Researcher: The target is a PPC domain-containing protein from Archaea, possibly one domain of a longer chain. The binder is a nanobody of 114 residues, and both chains are numbered sequentially as shown.

Target sequence: MTAAELDLGRNFVIRAEHDSDIIQYIIKFAEDNEIEIGTFMAIGALKNAKLGFYNQKEHEYQEMEIASPHEIASCLGNISLKDKKPFVHAHAVLADESGETRAGHLIGGTVFAAEIHLRELKGPKLERKHDDVTDLSLWKME

Starting nanobody: QVQLQESGGGLVQAGGSLRLSCAASGSTYIFEEMGWYRQAPGKQREFVAISRGGFTYYAGSVKGRFTISRDNAKNTVYLQMNSLEPEDTAVYYCNVEFGLVEYWGQGTQVTVSA

In silico complex, binder last:
């Protein structure tokens, strides 16, 4: 089975705290509000960030440092469980002052300003487990 | 390949202290999350403490007694355990994460005698 049916839970609009890490902020929000499953989108600006690219041949991440202010042109993510705690998986498209973009797995980034819409989902727990084919922690679908 | 080396476990009397360390090697990047979990005999593995993006988080049962810290230059995480109680007896595991990849240590035994 490759899909799970879930119900709608609460909806949140969130203004992330200036100088917080955007990923840590969402994790903390999920912990504090007992959110186990969700989706979110974010827009705004980061002072700096770190993106990841997964090398599919070597099964290793390559990181990209974003050392200057960037616009969050898009950030899409989900919340699930890993080892019984909230886990955030997000990708972002970040634009510099000229509009040139960099994109990938959002490891983290320092918030200048960020506005987040988070939709909680309800249902059976959605847990991440090691996947032997990819070596990634993916949703266990059963 | 990434390898985790745990150290600092052992036998200690109640009220005593231990300092665990876990060094990660074989990575070209600093792990975003580094932390400690423990498993007592007959129980499920439970969260102890994590350091993530400059923030620290603790299980309620250890808050105020345990302190997590890290040295990014050495890609190493530490757990200072003070005021140890017999209930802290467990195998302590190091865990590190970057993106959707994680690694676990082999564990180090901590035994707290009355």
């Amino acid at each position: 089975m490759t899909a799970a049916e879930l119900d709608l839970g609460r909806n949140f609009v969130i203004r992330a705290e200036h100088d917080s890490d955007i990923i840590q902020y969402i994790i903390k929000f999920a912990e504090d509000n007992e959110i186990e499953i969700g989706t979110f989108m974010a827009i705004g600006a980061l002072k700096n960030a770190k993106l990841g690219f997964y090398n599919q041949k070597e099964h290793e991440y390559q990181e990209m440092e974003i050392a200057s202010p960037h616009e969050i042109a898009s950030c899409l993510g989900n919340i699930s469980l890993k080892d019984k705690k909230p886990f955030v998986h997000a990708h972002a498209v970040l634009a510099d002052e000229s509009g040139e973009t960099r994109a990938g797995h959002l490891i983290g980034g320092t918030v200048f300003a960020a506005e987040i819409h988070l939709r909680e989902l309800k249902g059976p727990k959605l847990e991440r487990k090691h996947d032997d084919v990819t070596d990634l922690s993916l949703w266990k679908m059963e | 390949q990434v390898q985790l080396q745990e150290s600092g476990g052992g036998l200690v009397q109640a009220g005593g202290s231990l300092r665990l360390s876990c060094a990660a090697s074989g990575s070209t990047y600093i792990f975003e999350e580094m932390g400690w979990y423990r498993q007592a005999p007959g129980k499920q593995r439970e969260f102890v403490a994590i350091s993530r993006g400059g923030f620290t988080y603790y299980a309620g049962s250890v808050k105020g007694r345990f302190t997590i810290s890290r040295d990014n230059a050495k890609n190493t995480v530490y757990l200072q355990m003070n005021s140890l109680e017999p209930e802290d007896t467990a195998v302590y595991y190091c865990n590190v994460e970057f993106g959707l990849v994680e690694y676990w240590g082999q564990g180090t035994q901590v035994t707290v005698s009355a």

What does the site look like?

Modeller: It is mostly the face of a sheet, with a helix alongside. The sheet offers the target's Phe87, His89, Ile107 and Leu136, with Tyr61 nearby. Around them lie charges: Glu60, Glu63, Asp83 and Asp135 are acidic, Lys82 and Lys85 basic. The helix contributes Gln24, Ile27, Lys28 and Glu31. In the starting model, the nanobody's CDR3 covers the sheet, with Leu100 at its centre, while CDR2 leans towards the helix. All of this, structures and outcomes alike, comes from a prediction model; no experiment has tested it.

Researcher: The first round is G53D+Y57A, both in CDR2. What happens?

Modeller: The pair is predicted to be neutral, so the starting design stays the best design so far. Gly53 only grazes the target's Gln24, and so does Asp53. Tyr57 brushes Gln24 and Glu31; Ala57 has no lasting contact. With so little contact there at the outset, there is probably little to lose.

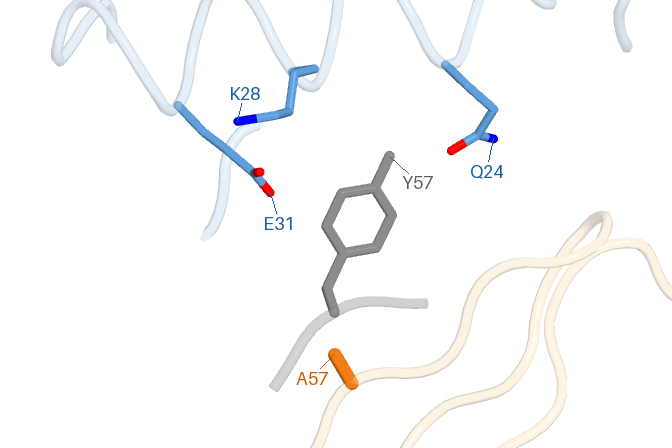
Y57A in close-up, old side chain gray, new one orange, and target residues Gln24, Lys28 and Glu31 blue. Here and below, any dashes link polar atoms that lie close in one sampled model; only those that persist from model to model count as bonds in the text.

Researcher: Next comes E32M+R52D+F98V, one mutation in each CDR.

Modeller: This round is predicted to bind worse, and none of it is kept. Before the change, Glu32 rests on the target's Ile107, Arg52 on Gln24 and Ile27, and Phe98 on Lys50, Tyr61, Glu63 and Ile107. The model cannot place the variant reliably, so its new contacts are unknown. Valine's smaller surface at 98 may be part of the problem, but the three mutations are not separated.

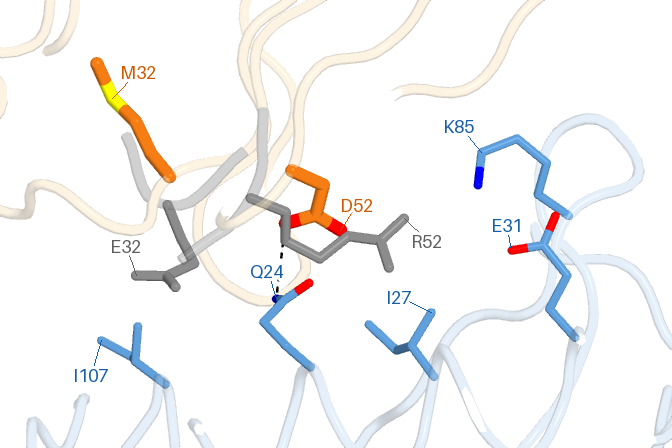
R52D and E32M in close-up, with target residues Gln24, Ile27, Glu31, Lys85 and Ile107.

Researcher: And Y29W+G99S+V101L, the first in CDR1 and the others in CDR3?

Modeller: Together they are predicted to weaken binding, so they are dropped. Tyr29 lies against the target's Glu63, Val101 against Tyr54 and Tyr61, and Gly99 sits lightly among Tyr61, Phe87, His105 and Ile107. Again there is no dependable pose to compare. Gly99's surroundings suggest that even a small side chain could be crowded there, though that is only an inference.

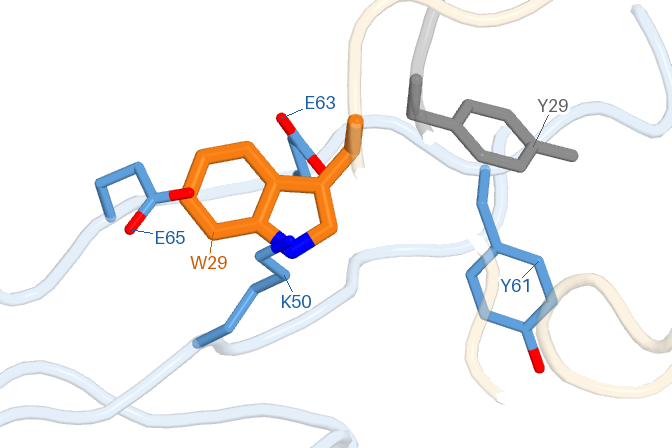
Y29W, with the variant laid onto the earlier design's pose, near target residues Lys50, Tyr61, Glu63 and Glu65.

Researcher: What about E32D+G53P+L100N?

Modeller: It is expected to hurt badly, and the starting design remains in place. Leu100 is the central residue: its side chain packs on the target's Phe87, His89, His105 and Leu136, while its backbone hydrogen-bonds to Tyr61 and Ser137. The variant's pose is too uncertain to show what survives. Asparagine is polar, which probably suits these largely nonpolar surroundings poorly.

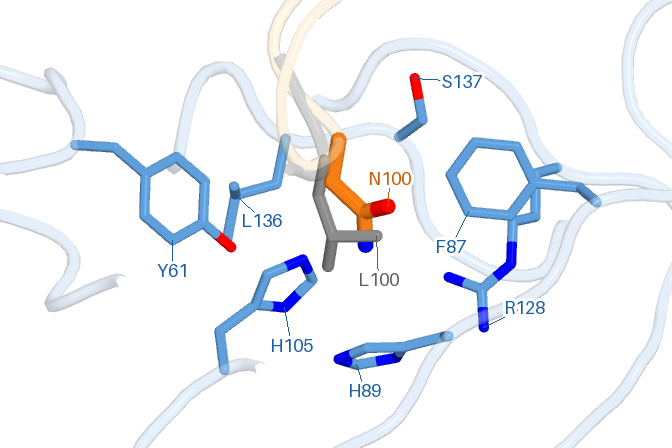
L100N in close-up, with target residues Tyr61, Phe87, His89, His105, Arg128, Leu136 and Ser137.

Researcher: The next round is Y29L+Y57P+V101R.

Modeller: This one is predicted to strengthen binding, and all three mutations carry forward. Leu29 still packs on the target's Glu63, and Pro57 gives up only Tyr57's light touches. Arg101 keeps Tyr54 and Tyr61, adds packing on Asp135, and its side chain hydrogen-bonds to the backbone of His59. Nearby, the nanobody's Tyr103 now packs on and hydrogen-bonds to Glu60. A positive side chain beside Asp135 is a likely contributor, though the round does not isolate it.

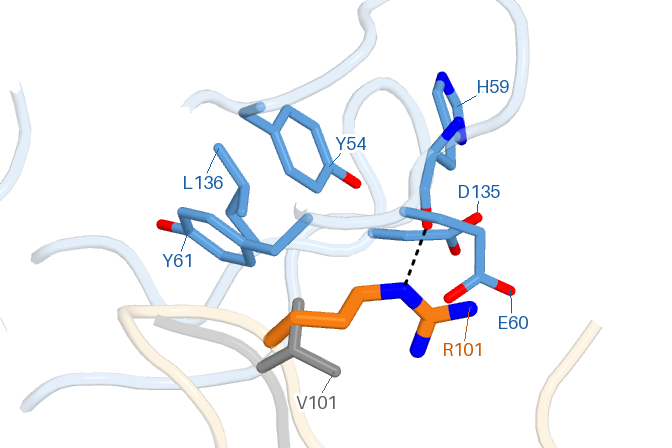
V101R in close-up, with target residues Tyr54, His59, Glu60, Tyr61, Asp135 and Leu136.

Researcher: Now I30L+F55I+L100Y, one in each CDR.

Modeller: Binding is predicted to be much weaker, so the round-five design stands. Leu30 touches Lys50 and Glu63 as lightly as Ile30 did. Phe55 packs on the target's Lys28, whereas Ile55 only grazes Gln24. Tyr100 keeps the backbone bonds and most of the packing, trading His105 for Ser137 and Leu138. These contacts do not explain so large a drop; tyrosine's extra bulk at 100 is one possible cause.

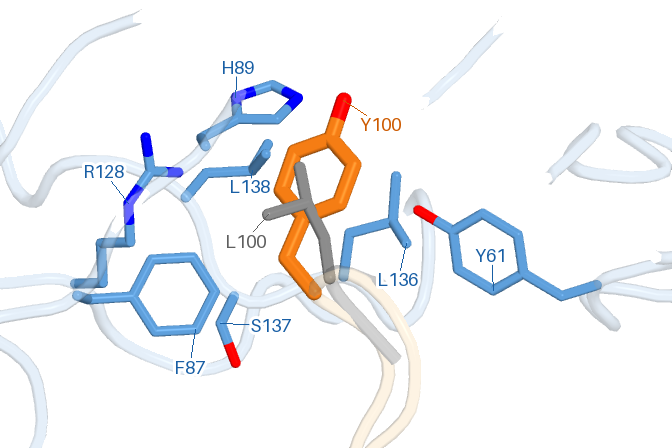
L100Y in close-up, with target residues Tyr61, Phe87, His89, Arg128, Leu136, Ser137 and Leu138.

Researcher: Then R52K+G99F+L100W, with two large aromatics side by side in CDR3.

Modeller: The combination is predicted to be strongly deleterious and is not adopted. It replaces Arg52, which packs on the target's Gln24 and Ile27, along with Gly99 and the central Leu100. No reliable pose emerges. Two much larger side chains may simply be too bulky for this part of the sheet.

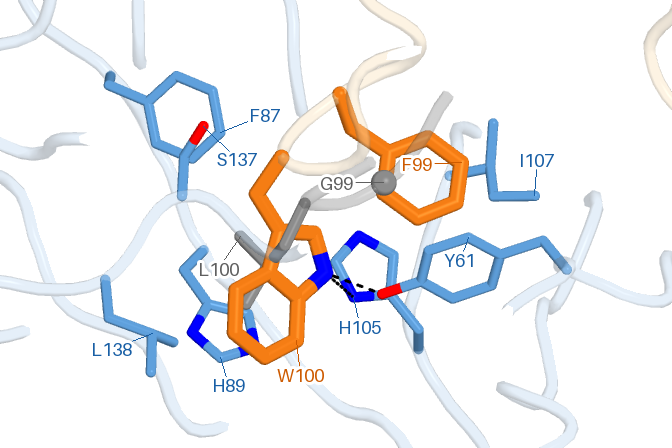
L100W and G99F in close-up, with target residues Tyr61, Phe87, His89, His105, Ile107, Ser137 and Leu138.

Researcher: How does F55Y+L100I+R101T fare?

Modeller: It is predicted to bind worse, so the best design so far is unchanged. Tyr55 loses Phe55's packing on the target's Lys28. Ile100 keeps its backbone bonds but no longer packs on His105. Thr101 still meets Tyr54 and Tyr61 but loses Asp135 and the bond to His59's backbone. Threonine is shorter and uncharged, which may explain that last loss; the share owed to each mutation is unknown.

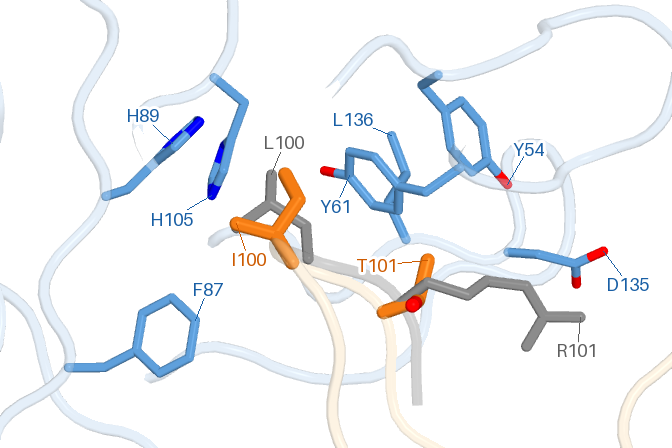
L100I and R101T in close-up, with target residues Tyr54, Tyr61, Phe87, His89, His105, Asp135 and Leu136.

Researcher: And E97W+L100Y+R101I, all in CDR3?

Modeller: That is expected to hurt a great deal, and nothing is carried forward. Glu97 has a salt bridge with the target's Lys82, Leu100 fills the centre, and Arg101 reaches Asp135 and His59. The variant has no trustworthy pose. Isoleucine cannot offer arginine's charge beside Asp135, a plausible part of the loss.

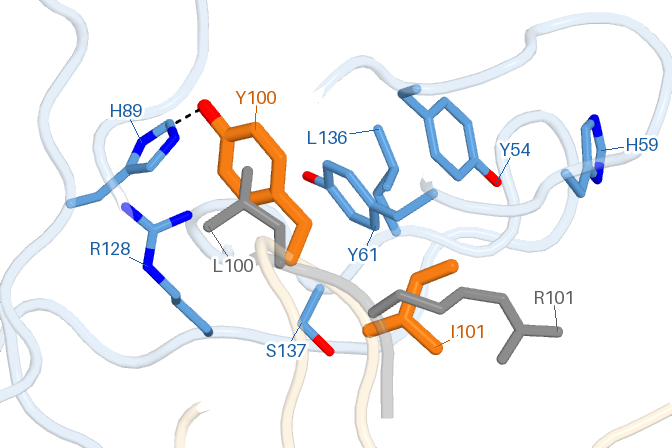
L100Y and R101I in close-up, with target residues Tyr54, His59, Tyr61, His89, Arg128, Leu136 and Ser137.

Researcher: The next round is F55I+P57Y+F98Y, so position 57 returns to tyrosine.

Modeller: It is predicted to bind more tightly and becomes the best design so far. Ile55 loses the packing on Lys28. Tyr57, however, now packs on the target's Glu31 and Lys85 and hydrogen-bonds to Glu31. Tyr98 keeps Tyr61 and Ile107, gives up Lys50, and both packs on and hydrogen-bonds to Glu63. Tyrosine keeps an aromatic ring at 98 while adding a hydroxyl, a sensible match for a surface that is part greasy, part acidic. Credit is still shared among the three.

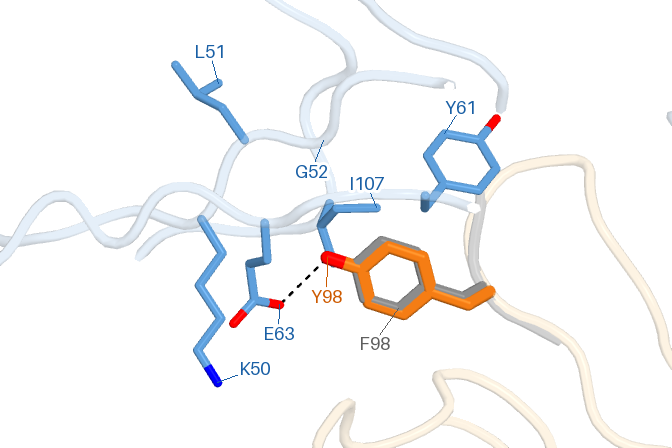
F98Y in close-up, with target residues Lys50, Leu51, Gly52, Tyr61, Glu63 and Ile107.

Researcher: What does E32P+T56I do?

Modeller: The pair is predicted to be beneficial, and both mutations are kept. Glu32 packs on the target's Ile107, while Pro32 hardly meets it; position 56 has no steady contact either way. Elsewhere, Arg52's side chain gains a hydrogen bond to the backbone of Lys85, despite sitting near the like charge of Lys82, and Ile55 packs on Lys28. Removing a charge beside nonpolar Ile107 may help, but the contacts do not settle it.

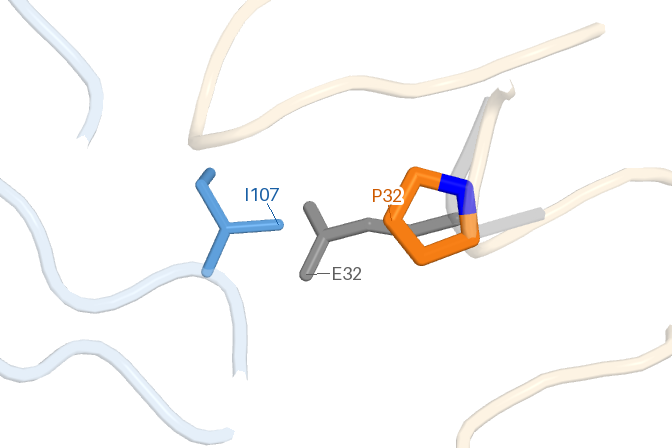
E32P in close-up, with target residue Ile107.

Researcher: Now G54L+L100S, in CDR2 and CDR3.

Modeller: It is predicted to weaken binding, so both are discarded. Leu54 makes no lasting contact. Ser100 keeps its backbone bonds and Leu136 but loses the target's Phe87, His89 and His105. Arg52 also loses its bond to Lys85's backbone. New contacts from Gln1 to Glu60 and Ile50 to Lys85 do not appear to compensate. Serine is probably too small and polar to replace leucine here.

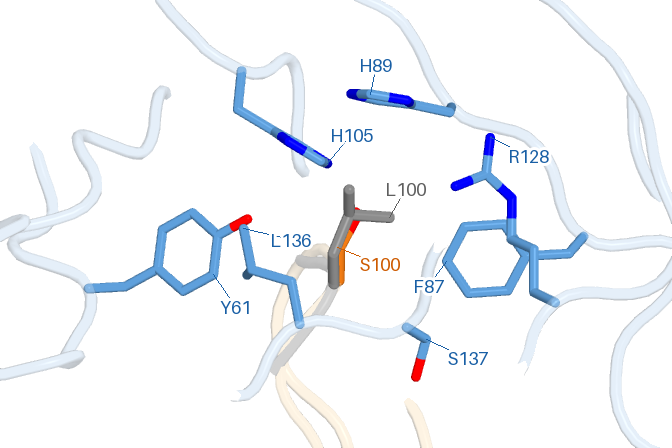
L100S in close-up, with target residues Tyr61, Phe87, His89, His105, Arg128, Leu136 and Ser137.

Researcher: And E33R+R52Q+Y98N, again one per CDR?

Modeller: Binding is predicted to be far weaker, and the previous design stays. Arg33 gains a salt bridge with the target's Asp83, but it also crowds the like charge of Lys82. Gln52 gives up Arg52's own salt bridge with Asp83 and its bonds to the backbones of Lys82 and Lys85. Asn98 retains only Tyr61, losing Glu63 and Ile107. Asparagine has no aromatic ring, which likely accounts for some of that lost packing.

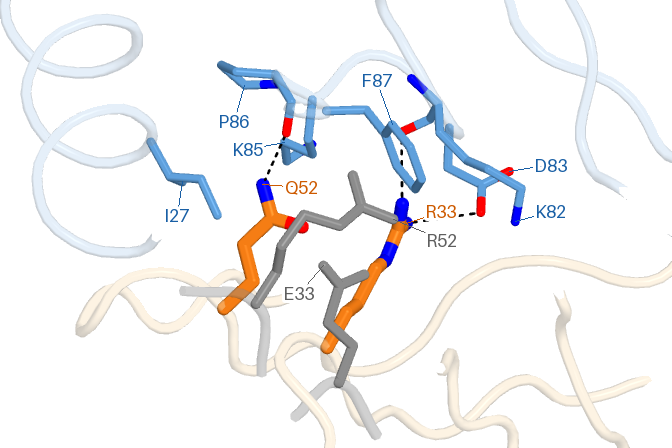
R52Q and E33R in close-up, with target residues Ile27, Lys82, Asp83, Lys85, Pro86 and Phe87.

Researcher: Next is E97D+G99L in CDR3.

Modeller: It is predicted to be highly deleterious and goes no further. Asp97 preserves the salt bridge with the target's Lys82 but comes close to Asp83, as does the nanobody's Glu102. Leu99 packs on Tyr61, His105 and Ile107, yet Tyr98 loses its packing on Ile107. The larger side chain at 99 may be displacing its neighbour, so its added contacts need not be a gain.

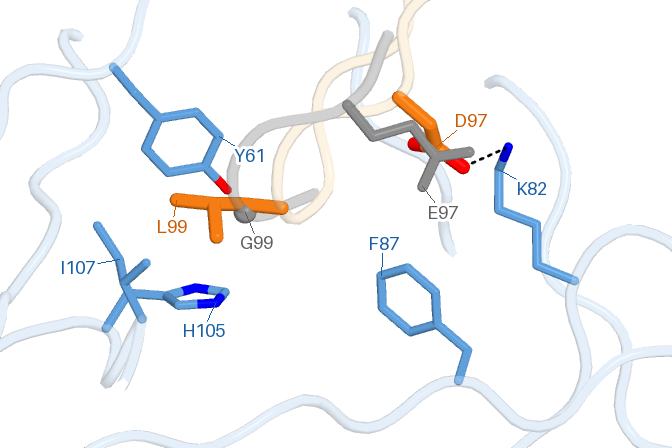
G99L and E97D in close-up, with target residues Tyr61, Lys82, Phe87, His105 and Ile107.

Researcher: How about G53P+G99S+R101K?

Modeller: The outcome is predicted to be worse, so Gly53, Gly99 and Arg101 remain. Pro53 packs on the target's Gln24, and Ser99 hydrogen-bonds to Tyr61 and His105. Lys101 keeps the bond to His59's backbone and the packing on Tyr61 and Asp135, but loses Tyr54. Arg52 swaps its bond to Lys85's backbone for a salt bridge with Glu31, and the framework's Tyr37 no longer packs on Asp83. With gains and losses mixed, the contacts give no clear reason.

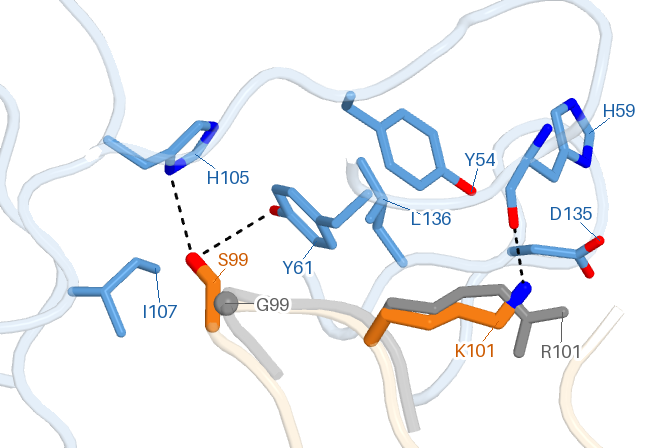
R101K and G99S in close-up, with target residues Tyr54, His59, Tyr61, His105, Ile107, Asp135 and Leu136.

Researcher: Then E33D+E97G, two acidic positions.

Modeller: This round is predicted to bind better, and both mutations join the best design so far. Asp33 touches the target's Phe87 as lightly as Glu33 did. Gly97 abandons the packing and salt bridge with Lys82, while Ile55 gains packing on Gln24. Glu102 still pairs with Lys82, so the second acid may be dispensable, especially with Asp83 nearby. That is an inference, and the two mutations are not separated.

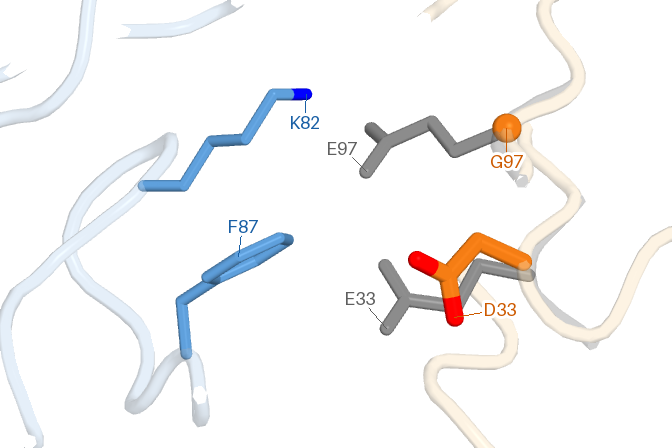
E97G and E33D in close-up, with target residues Lys82 and Phe87.

Researcher: What about E102D+Y103W, at the end of CDR3?

Modeller: No real change: the pair is predicted to be neutral and is not adopted. Asp102 keeps the salt bridge with the target's Lys82. Trp103 loses Tyr103's hydrogen bond to Glu60 and most of the packing there. Keeping the negative charge at 102 probably matters more than its exact length, and the Glu60 contact seems to add little.

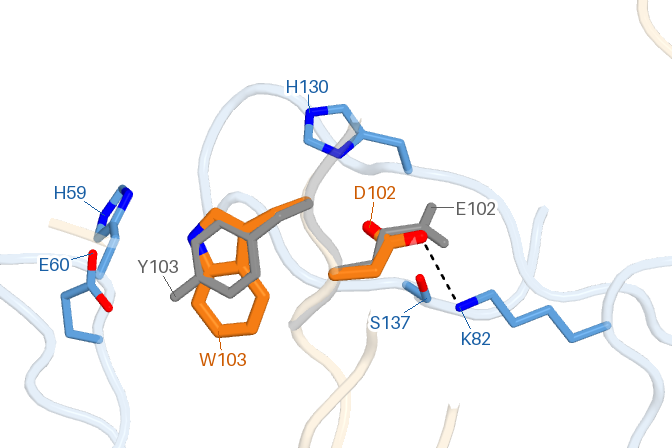
E102D and Y103W in close-up, with target residues His59, Glu60, Lys82, His130 and Ser137.

Researcher: And Y98L+G99A?

Modeller: These are predicted to make binding worse, so both are rejected. Leu98 still packs on the target's Tyr61, Glu63 and Ile107 but loses the hydrogen bond to Glu63, since leucine has no hydroxyl. Ala99 packs on Tyr61 and His105. Meanwhile Leu100 loses His105, Ile55 loses Gln24, and Gly53 loses its backbone bond to Gln24.

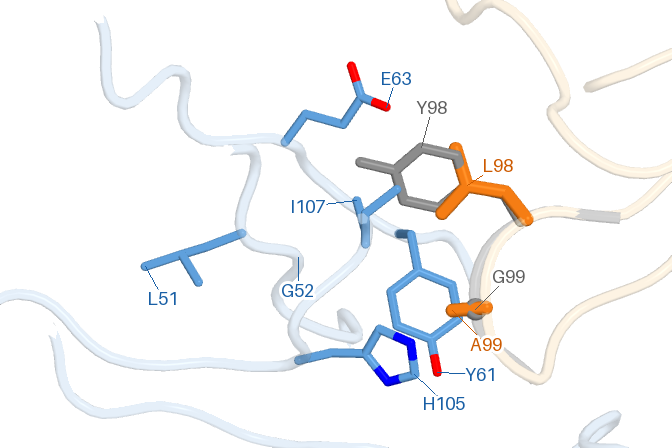
Y98L and G99A in close-up, with target residues Leu51, Gly52, Tyr61, Glu63, His105 and Ile107.

Researcher: That is the last round. Which design is left standing?

Modeller: The one from the E33D+E97G round. Relative to the start it carries Y29L+E32P+E33D+F55I+T56I+E97G+F98Y+V101R, and it is predicted to bind far better, with a confidently modelled interface.

Final nanobody: QVQLQESGGGLVQAGGSLRLSCAASGSTLIFPDMGWYRQAPGKQREFVAISRGGIIYYAGSVKGRFTISRDNAKNTVYLQMNSLEPEDTAVYYCNVGYGLREYWGQGTQVTVSA

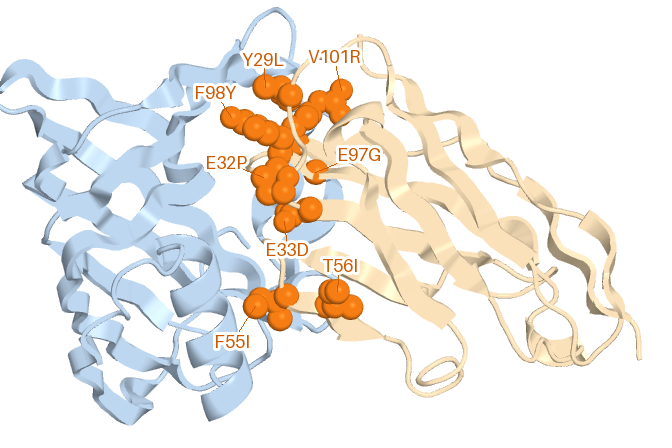
The whole final complex, target pale blue and nanobody pale orange, with side chains that differ from the start shown as orange spheres.

Researcher: So what does this target want from a binder?

Modeller: The predictions favor a CDR3 centred on Leu100, a medium-sized nonpolar side chain among the target's Phe87, His89, His105 and Leu136. Asparagine, serine, isoleucine, tyrosine and tryptophan all appear there only in losing rounds, though always with other mutations. Next to it, glycine looks best at 99: alanine, serine, leucine and phenylalanine all come with losses.

At 98, the model favors an aromatic ring with a hydroxyl, to meet Tyr61, Ile107 and Glu63. At 101, it favors arginine, near Asp135 and His59; even lysine falls in a losing round. At 102, an acid that pairs with Lys82 is enough, and a second one at 97 seems unnecessary.

In CDR2, Arg52 is worth keeping for its modelled salt bridge with Asp83, and Tyr57 for its packing on Glu31 and Lys85. Ile55 is less certain, appearing in one losing round and one winning round.

What to avoid, on these predictions, is bulk at 99, polar or oversized side chains at 100, and extra negative charge near Asp83. Since most mutations were tried in groups, these are leanings to test one at a time.